Nanobody mutations against a MalT-like TPR protein

The target is a MalT-like TPR region domain-containing protein from Rhizobium sp. Root1220.

Target sequence: MLEDLKSIGQVTEALDVVERTVRNIELKGDVLYMPELLRVNGDLLLTNSAHHEEAEERFLQSIDMSRVQGALGWQIRAANDLAELMVANRRFDDARNLLQPLFNQFAEGAETAELKRARLLLTS

Starting nanobody binder, numbered sequentially: QVQLVESGGGLVQAGGSLRLSCAASGSISSFYIMGWYRQAPGKQRELVATISRSGTTVYADSVKGRFTISRDNAKNTVYLQMNSLKPEDTAVYYCRHAEFSSRGLEDYWGQGTQVTVSS

Computed backbone of the complex, before any changes:
Amino acid sequence: MLEDLKSIGQVTEALDVVERTVRNIELKGDVLYMPELLRVNGDLLLTNSAHHEEAEERFLQSIDMSRVQGALGWQIRAANDLAELMVANRRFDDARNLLQPLFNQFAEGAETAELKRARLLLTS
Amino acid sequence: QVQLVESGGGLVQAGGSLRLSCAASGSISSFYIMGWYRQAPGKQRELVATISRSGTTVYADSVKGRFTISRDNAKNTVYLQMNSLKPEDTAVYYCRHAEFSSRGLEDYWGQGTQVTVSS
């Protein structure tokens, strides 16, 4: 109970910092790292609130920006987060439709942590 | 299928303003991101601004403070207000709709509208 309340307080504080950072980058910063920041924002929203739809949008924004930048590593990381949320909500076809095309873009035999994670999500 | 119709481009003097519009029609997913990209002659297509369904925006560094993206959900339309225009803003501006569907994440692009900023 107490540790859960402390964790929620820390997550709320982290969410405030991340959202301020996103806003600062929108105004003045370099957008190169925006995909990873949006992914973290989504993860914090998922942990801190029942706003699963907002978290899903943050993950989708991260995936989309990563795709446009050609940043496959960030793309698969964010896609795994969204797919995990989809699986948790019993949206198995959505998770497969999201991950399978992206997973197929990686070289055969690649075994990064995120590729292993994607493979597990695709077999769920 | 999503169809996009852009409007609002044209010729304007440096320092001037233009407002682009992009209306989306057809079967629109509940998960989508709309935005604007531009391509000047001899250059790669680059991000200008995006907006999510919930209103979260992202802007390219080169347009921050001068351009504003907004949306009208009732009309499925996004707008790009372009102020303090510079000759380097000259490009074809493309509306983009990215959405998640049964075939994964898919892009739809408009035909583009020319923006020309003269000195």

Every structure here is computed, and every statement about binding is inferred from those models, with nothing measured.

1. What do T57M, V58K and R96F do to the starting binder? Prediction: The variant scores far below the start, which remains the reference. It has no reliable pose, so its contacts are unknown. In the reference, binder Arg96 forms a salt bridge with target Asp64, Val58 rests against target Met65, and Thr57 grazes target Glu26. Losing the bridge or putting a charge beside methionine could each be costly.

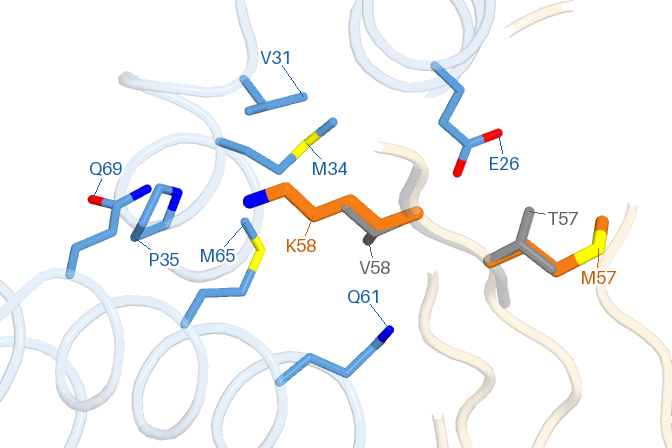
V58K and T57M, laid onto the earlier pose near target Glu26, Met34 and Met65, with old side chains gray, new ones orange and target residues blue. The close-ups each come from a single predicted structure, whose polar contacts are dashed; the text follows the consensus of the predictions, so the two can differ.

2. How do F31I, A98T, R103S and D107P fare together? Prediction: They are expected to help, and this variant becomes the reference. Binder Thr98 hydrogen-bonds to target Asp64, which alanine hardly reached. Pro107 lies against target Arg67, giving up a salt bridge there but removing a negative charge near Asp64. Ile31 only brushes the target, as does Ser103, and binder Leu105 loses its contact with Arg67. The new hydrogen bond and reduced repulsion may contribute, though no mutation is isolated.

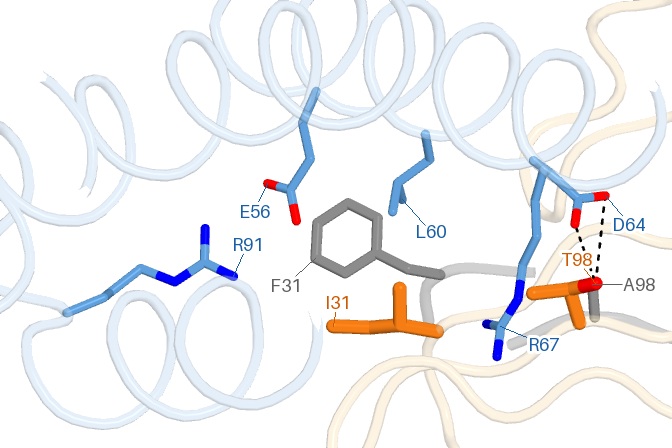
F31I and A98T, with target Glu56, Leu60, Asp64 and Arg67.

3. What follows from I31L, I33E and P107L? Prediction: The set is predicted to be very damaging, and no dependable complex emerges. Binder Ile33 had nestled against target Leu60 and Gln61, where glutamate would bring a charge to a partly nonpolar, acid-flanked patch. The lightly engaged Ile31 and the Pro107 contact with target Arg67 also change, so the cause is uncertain.

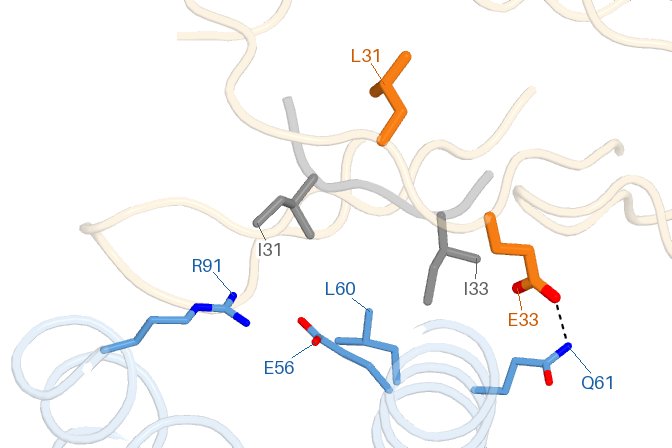
I33E and I31L, with target Glu56, Leu60 and Gln61.

4. Where does the pair S54R and F100L rank? Prediction: It ranks higher and is carried forward. Binder Arg54, in CDR2, keeps the backbone hydrogen bond to target Glu57 and replaces serine's side-chain bond with a salt bridge to target Glu53, a good match for this acidic helix. In CDR3, Leu100 meets target Asp94, Asn97 and Leu98, leaving phenylalanine's contact with Met86 behind. Binder Val58 gains target Leu38, while Ser102 loses its backbone bond to Asn97. Either mutation, or both, could account for the gain.

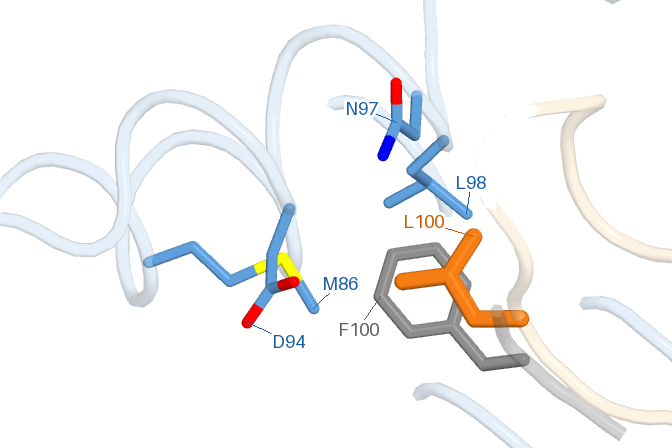
F100L, with target Met86, Asp94, Asn97 and Leu98.

5. What happens with L100T and L105W? Prediction: This variant falls far below the reference, and its placement is unresolved. Binder Leu105 now sits against target Leu60, Ile63 and Leu98, with a backbone hydrogen bond to Arg67. Tryptophan may be too bulky there, while the short, polar Thr100 would offer target Leu98 less nonpolar surface.

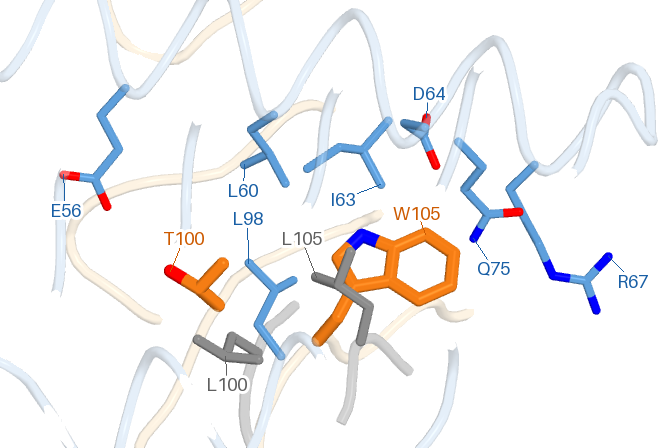
L105W and L100T, with target Leu60, Ile63, Arg67 and Leu98.

6. How does the binder respond to S52R and S102M? Prediction: They are expected to hurt badly, leaving no trustworthy pose. Binder Ser52 had hydrogen-bonded to target Glu57, whereas Ser102 scarcely reached target Asn97. Arginine complements glutamate in charge, but it may not fit in serine's space, and target Arg58 is close by.

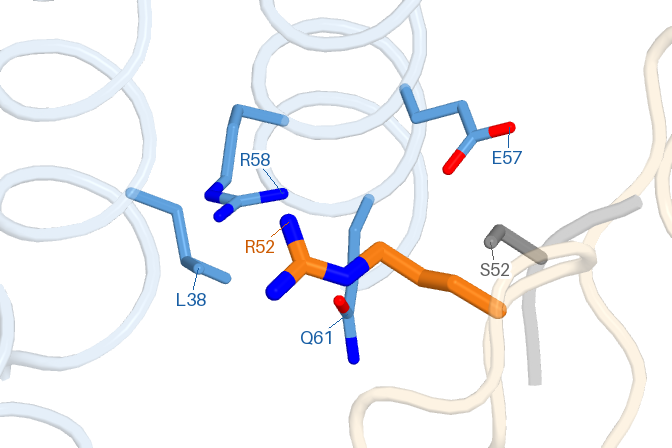
S52R, with target Leu38, Glu57, Arg58 and Gln61.

7. What is the effect of I31N, V58N, Y59R and L105Y? Prediction: The variant ranks much lower and cannot be placed with confidence. Polar asparagine replaces binder Val58, which covered target Leu38 and Met65, and tyrosine may crowd the nonpolar site of binder Leu105. Ile31 and Tyr59 had little or no contact, so the other changes are likelier causes.

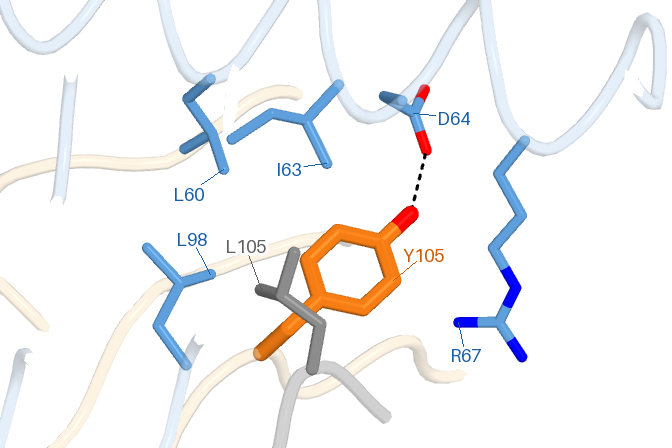
L105Y, with target Leu60, Ile63, Arg67 and Leu98.

8. What comes of S52D, T56I, Y59F and T98D? Prediction: Together they score far below the reference, with no settled binding geometry. Binder Ser52 and Thr98 had hydrogen-bonded to target Glu57 and Asp64, respectively, and aspartates would probably repel those acids. Binder Thr56 used its backbone to bond with target Gln61, and Tyr59 made no lasting contact.

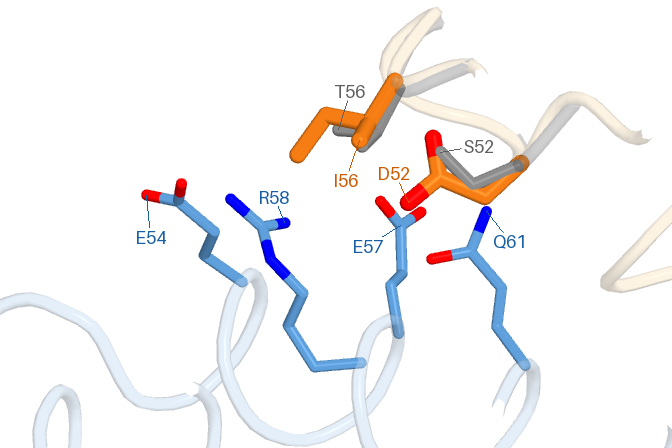
T56I and S52D, laid onto the earlier pose near target Glu57, Arg58 and Gln61.

9. How do R53G and L100I compare with the reference? Prediction: They rank far lower. Binder Ile100 touches target Leu60 in place of Asp94, Asn97 and Leu98, suggesting that branching nearer the backbone shifts the loop. Binder Leu105 gains contact with target Arg67, but Ile33, Thr56 and Val58 lose their links to target Asp64, Gln61 and Leu38, respectively. Binder position 53 only skims target Glu57 either way, although glycine could loosen CDR2.

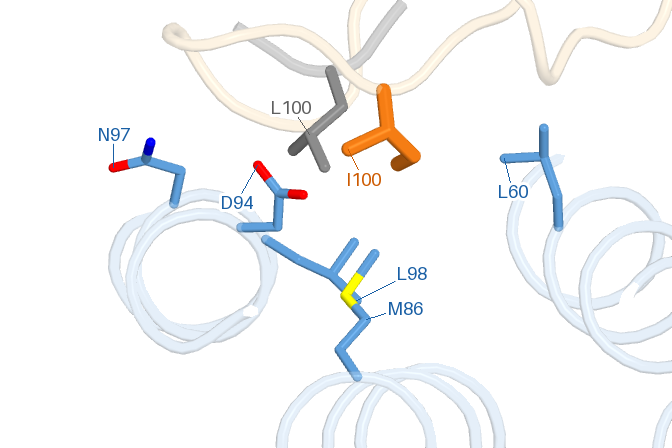
L100I, with target Leu60, Asp94, Asn97 and Leu98.

10. What do M34T, T56S and E106D bring? Prediction: The combination is predicted to be advantageous and takes over as the reference. Binder Ser56 retains the backbone bond to target Gln61 and adds a hydrogen bond to target Arg58, perhaps because the smaller side chain orients more freely. Binder Thr34 has no steady contact, and Asp106 only grazes target Arg67, like the residues they replace. The added bond is the visible gain, though indirect effects remain possible.

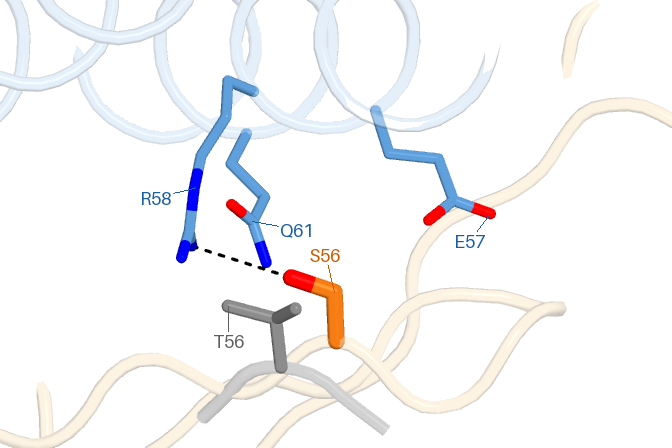
T56S, with target Glu57, Arg58 and Gln61.

11. Where do S52A, L100I and S101N leave the design? Prediction: It scores below the reference. Binder Ala52 still touches target Glu57 but lacks the hydroxyl to bond with it. Ile100 again turns to target Leu60, keeping Leu98 but losing Asp94 and Asn97. Binder Leu105 trades Leu60 and Leu98 for target Arg67, and Thr50 loses its hydrogen bond to target Gln61. Asn101 stays peripheral, so the lost bonds and rearranged packing seem the better explanation.

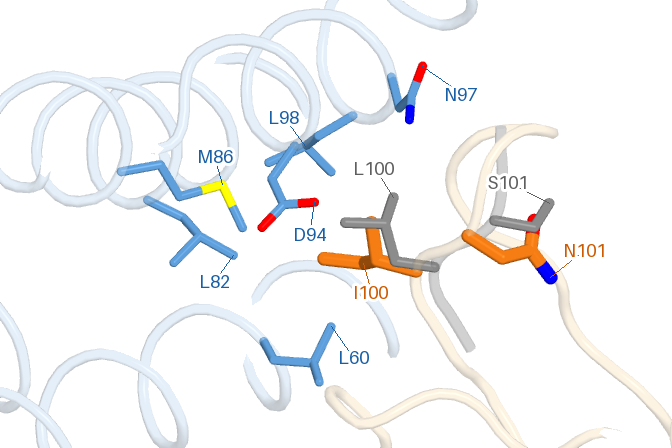
L100I and S101N, with target Leu60, Asp94, Asn97 and Leu98.

12. What if I31F, R54S, L100F and P107D restore four starting residues? Prediction: The reversal is expected to hurt greatly. Binder Ser54 gives up the salt bridge to target Glu53, and Asp107 regains its bridge to target Arg67 along with the like charge near Asp64. Binder Phe31 contacts more of the target, and Phe100 returns to target Met86, but Ile33 and Thr98 lose packing against Asp64 and Thr50 loses its bond to target Gln61. The rings' added contacts apparently do not compensate.

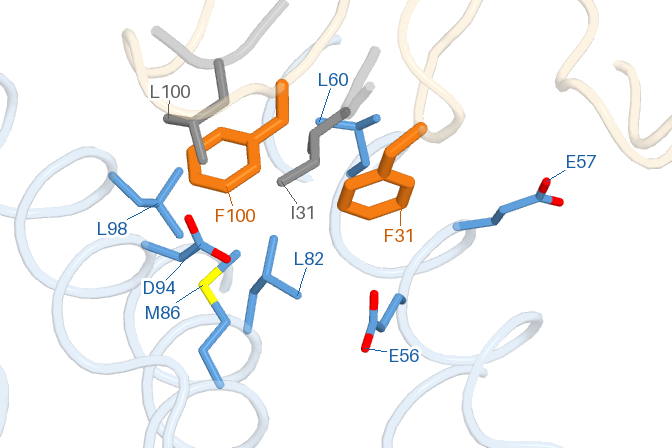
L100F and I31F, with target Glu56, Leu60, Met86 and Leu98.

13. What results from S102L and P107Y? Prediction: The pair ranks much lower. Binder Tyr107 keeps contact with target Arg67 and adds a hydrogen bond to Gln75, while Leu102 remains marginal. Elsewhere, binder Asp61 gains contact with target Leu27, Thr50 loses its bond to target Gln61, and Arg96 leaves target Val68. These shifts hardly explain so large a drop; proline's rigidity may matter.

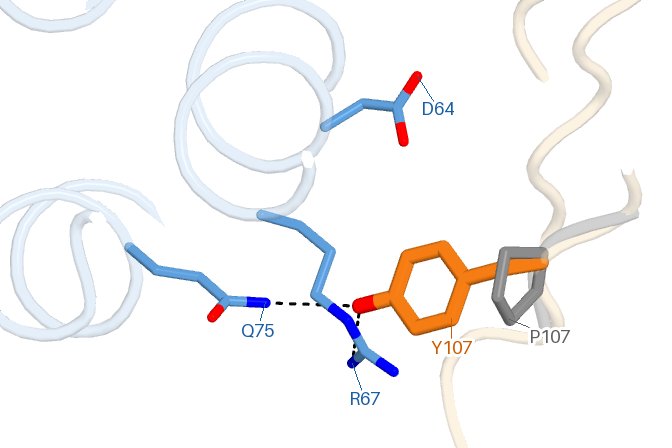
P107Y, with target Asp64, Arg67 and Gln75.

14. How does a variant with I33S and R54Y score? Prediction: It lands far below the reference. Binder Ser33 keeps target Leu60 but no longer reaches Gln61 or Asp64. Tyr54 still lies along target Glu53 and Glu57, without the salt bridge or backbone bond, and binder Thr50 loses its bond to Gln61. Both isoleucine's bulk and arginine's charge may be missed.

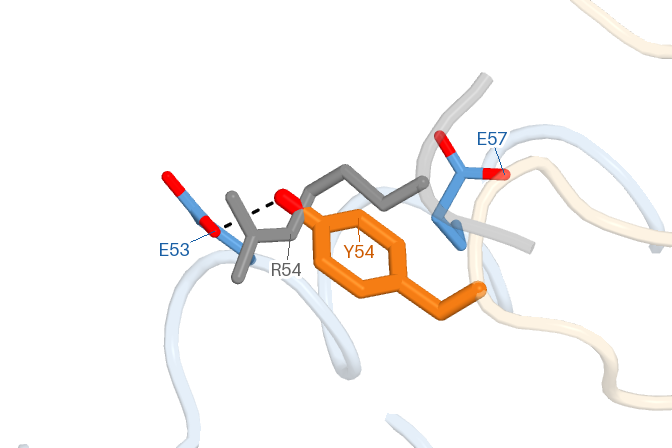
R54Y, with target Glu53 and Glu57.

15. What is the outcome of T98A, L100F, L105P and P107E? Prediction: These CDR3 mutations are predicted to be highly damaging, and no credible pose is found. Binder Ala98 cannot offer threonine's hydrogen bond to target Asp64, and Glu107 would put an acid near that aspartate. Pro105 would restrict the backbone and remove leucine's reach toward target Leu60, Ile63 and Leu98, while Phe100 adds bulk nearby.

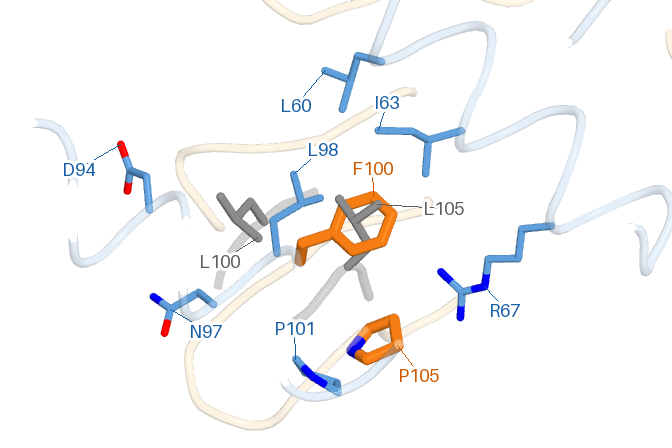
L100F and L105P, with target Leu60, Ile63, Asn97 and Leu98.

16. What do R54N, Y59F, D106P and P107K do? Prediction: They score far below the reference, with the docking left uncertain. Binder Asn54 cannot form arginine's salt bridge to target Glu53, and Lys107 would place a positive charge by target Arg67. Binder Tyr59 and Asp106 had only glancing contacts, but moving the proline could reshape CDR3.

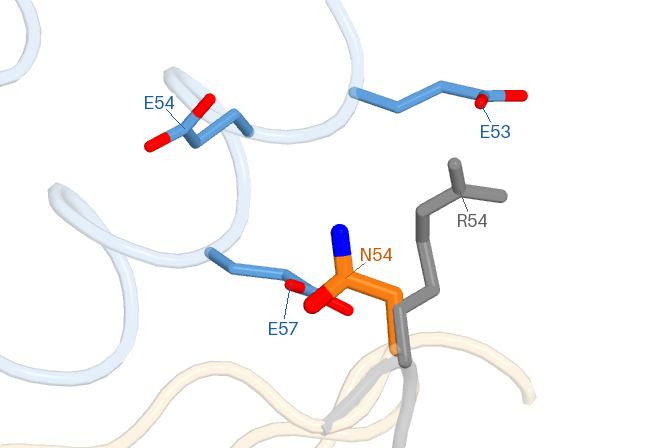
R54N, laid onto the earlier pose near target Glu53, Glu54 and Glu57.

The best design overall is variant 10, which ranks far above the start and has a confidently predicted interface. It carries F31I, M34T, S54R, T56S, A98T, F100L, R103S, E106D and D107P.

Final sequence: QVQLVESGGGLVQAGGSLRLSCAASGSISSIYITGWYRQAPGKQRELVATISRRGSTVYADSVKGRFTISRDNAKNTVYLQMNSLKPEDTAVYYCRHTELSSSGLDPYWGQGTQVTVSS

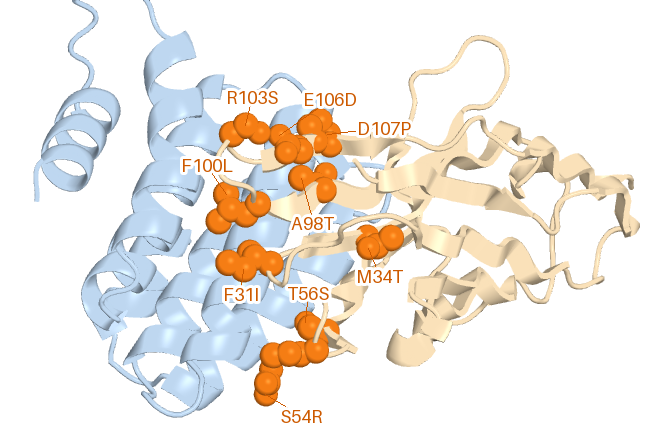
The final complex, with the target pale blue, the binder pale orange and side chains that differ from the start as orange spheres.

What does this target want from a binder? Mutations came in groups, so individual preferences are inferred. Along the target helix from Glu53 to Val68, the predictions favor a positive binder Arg54 for Glu53 and small hydroxyl side chains for hydrogen bonding: Ser52 to Glu57, Ser56 to Arg58, Thr50 to Gln61 and Thr98 to Asp64. Binder Arg96 supplies a salt bridge to that same aspartate.

They also favor medium-sized nonpolar binder residues: Ile33 against target Leu60, Val58 against Met65, Leu100 beside Asn97 and Leu98, Leu105 against Leu60, Ile63 and Leu98, and Pro107 against Arg67. In the binder framework, Leu47 covers target Met65, and Tyr37 and Trp109 meet Val68.

The predictions argue against acids facing target Glu57 or Asp64, polar replacements at binder positions 33 and 58, rings or beta-branched side chains at 100, aromatic bulk at 105, and giving up Arg54 or Pro107.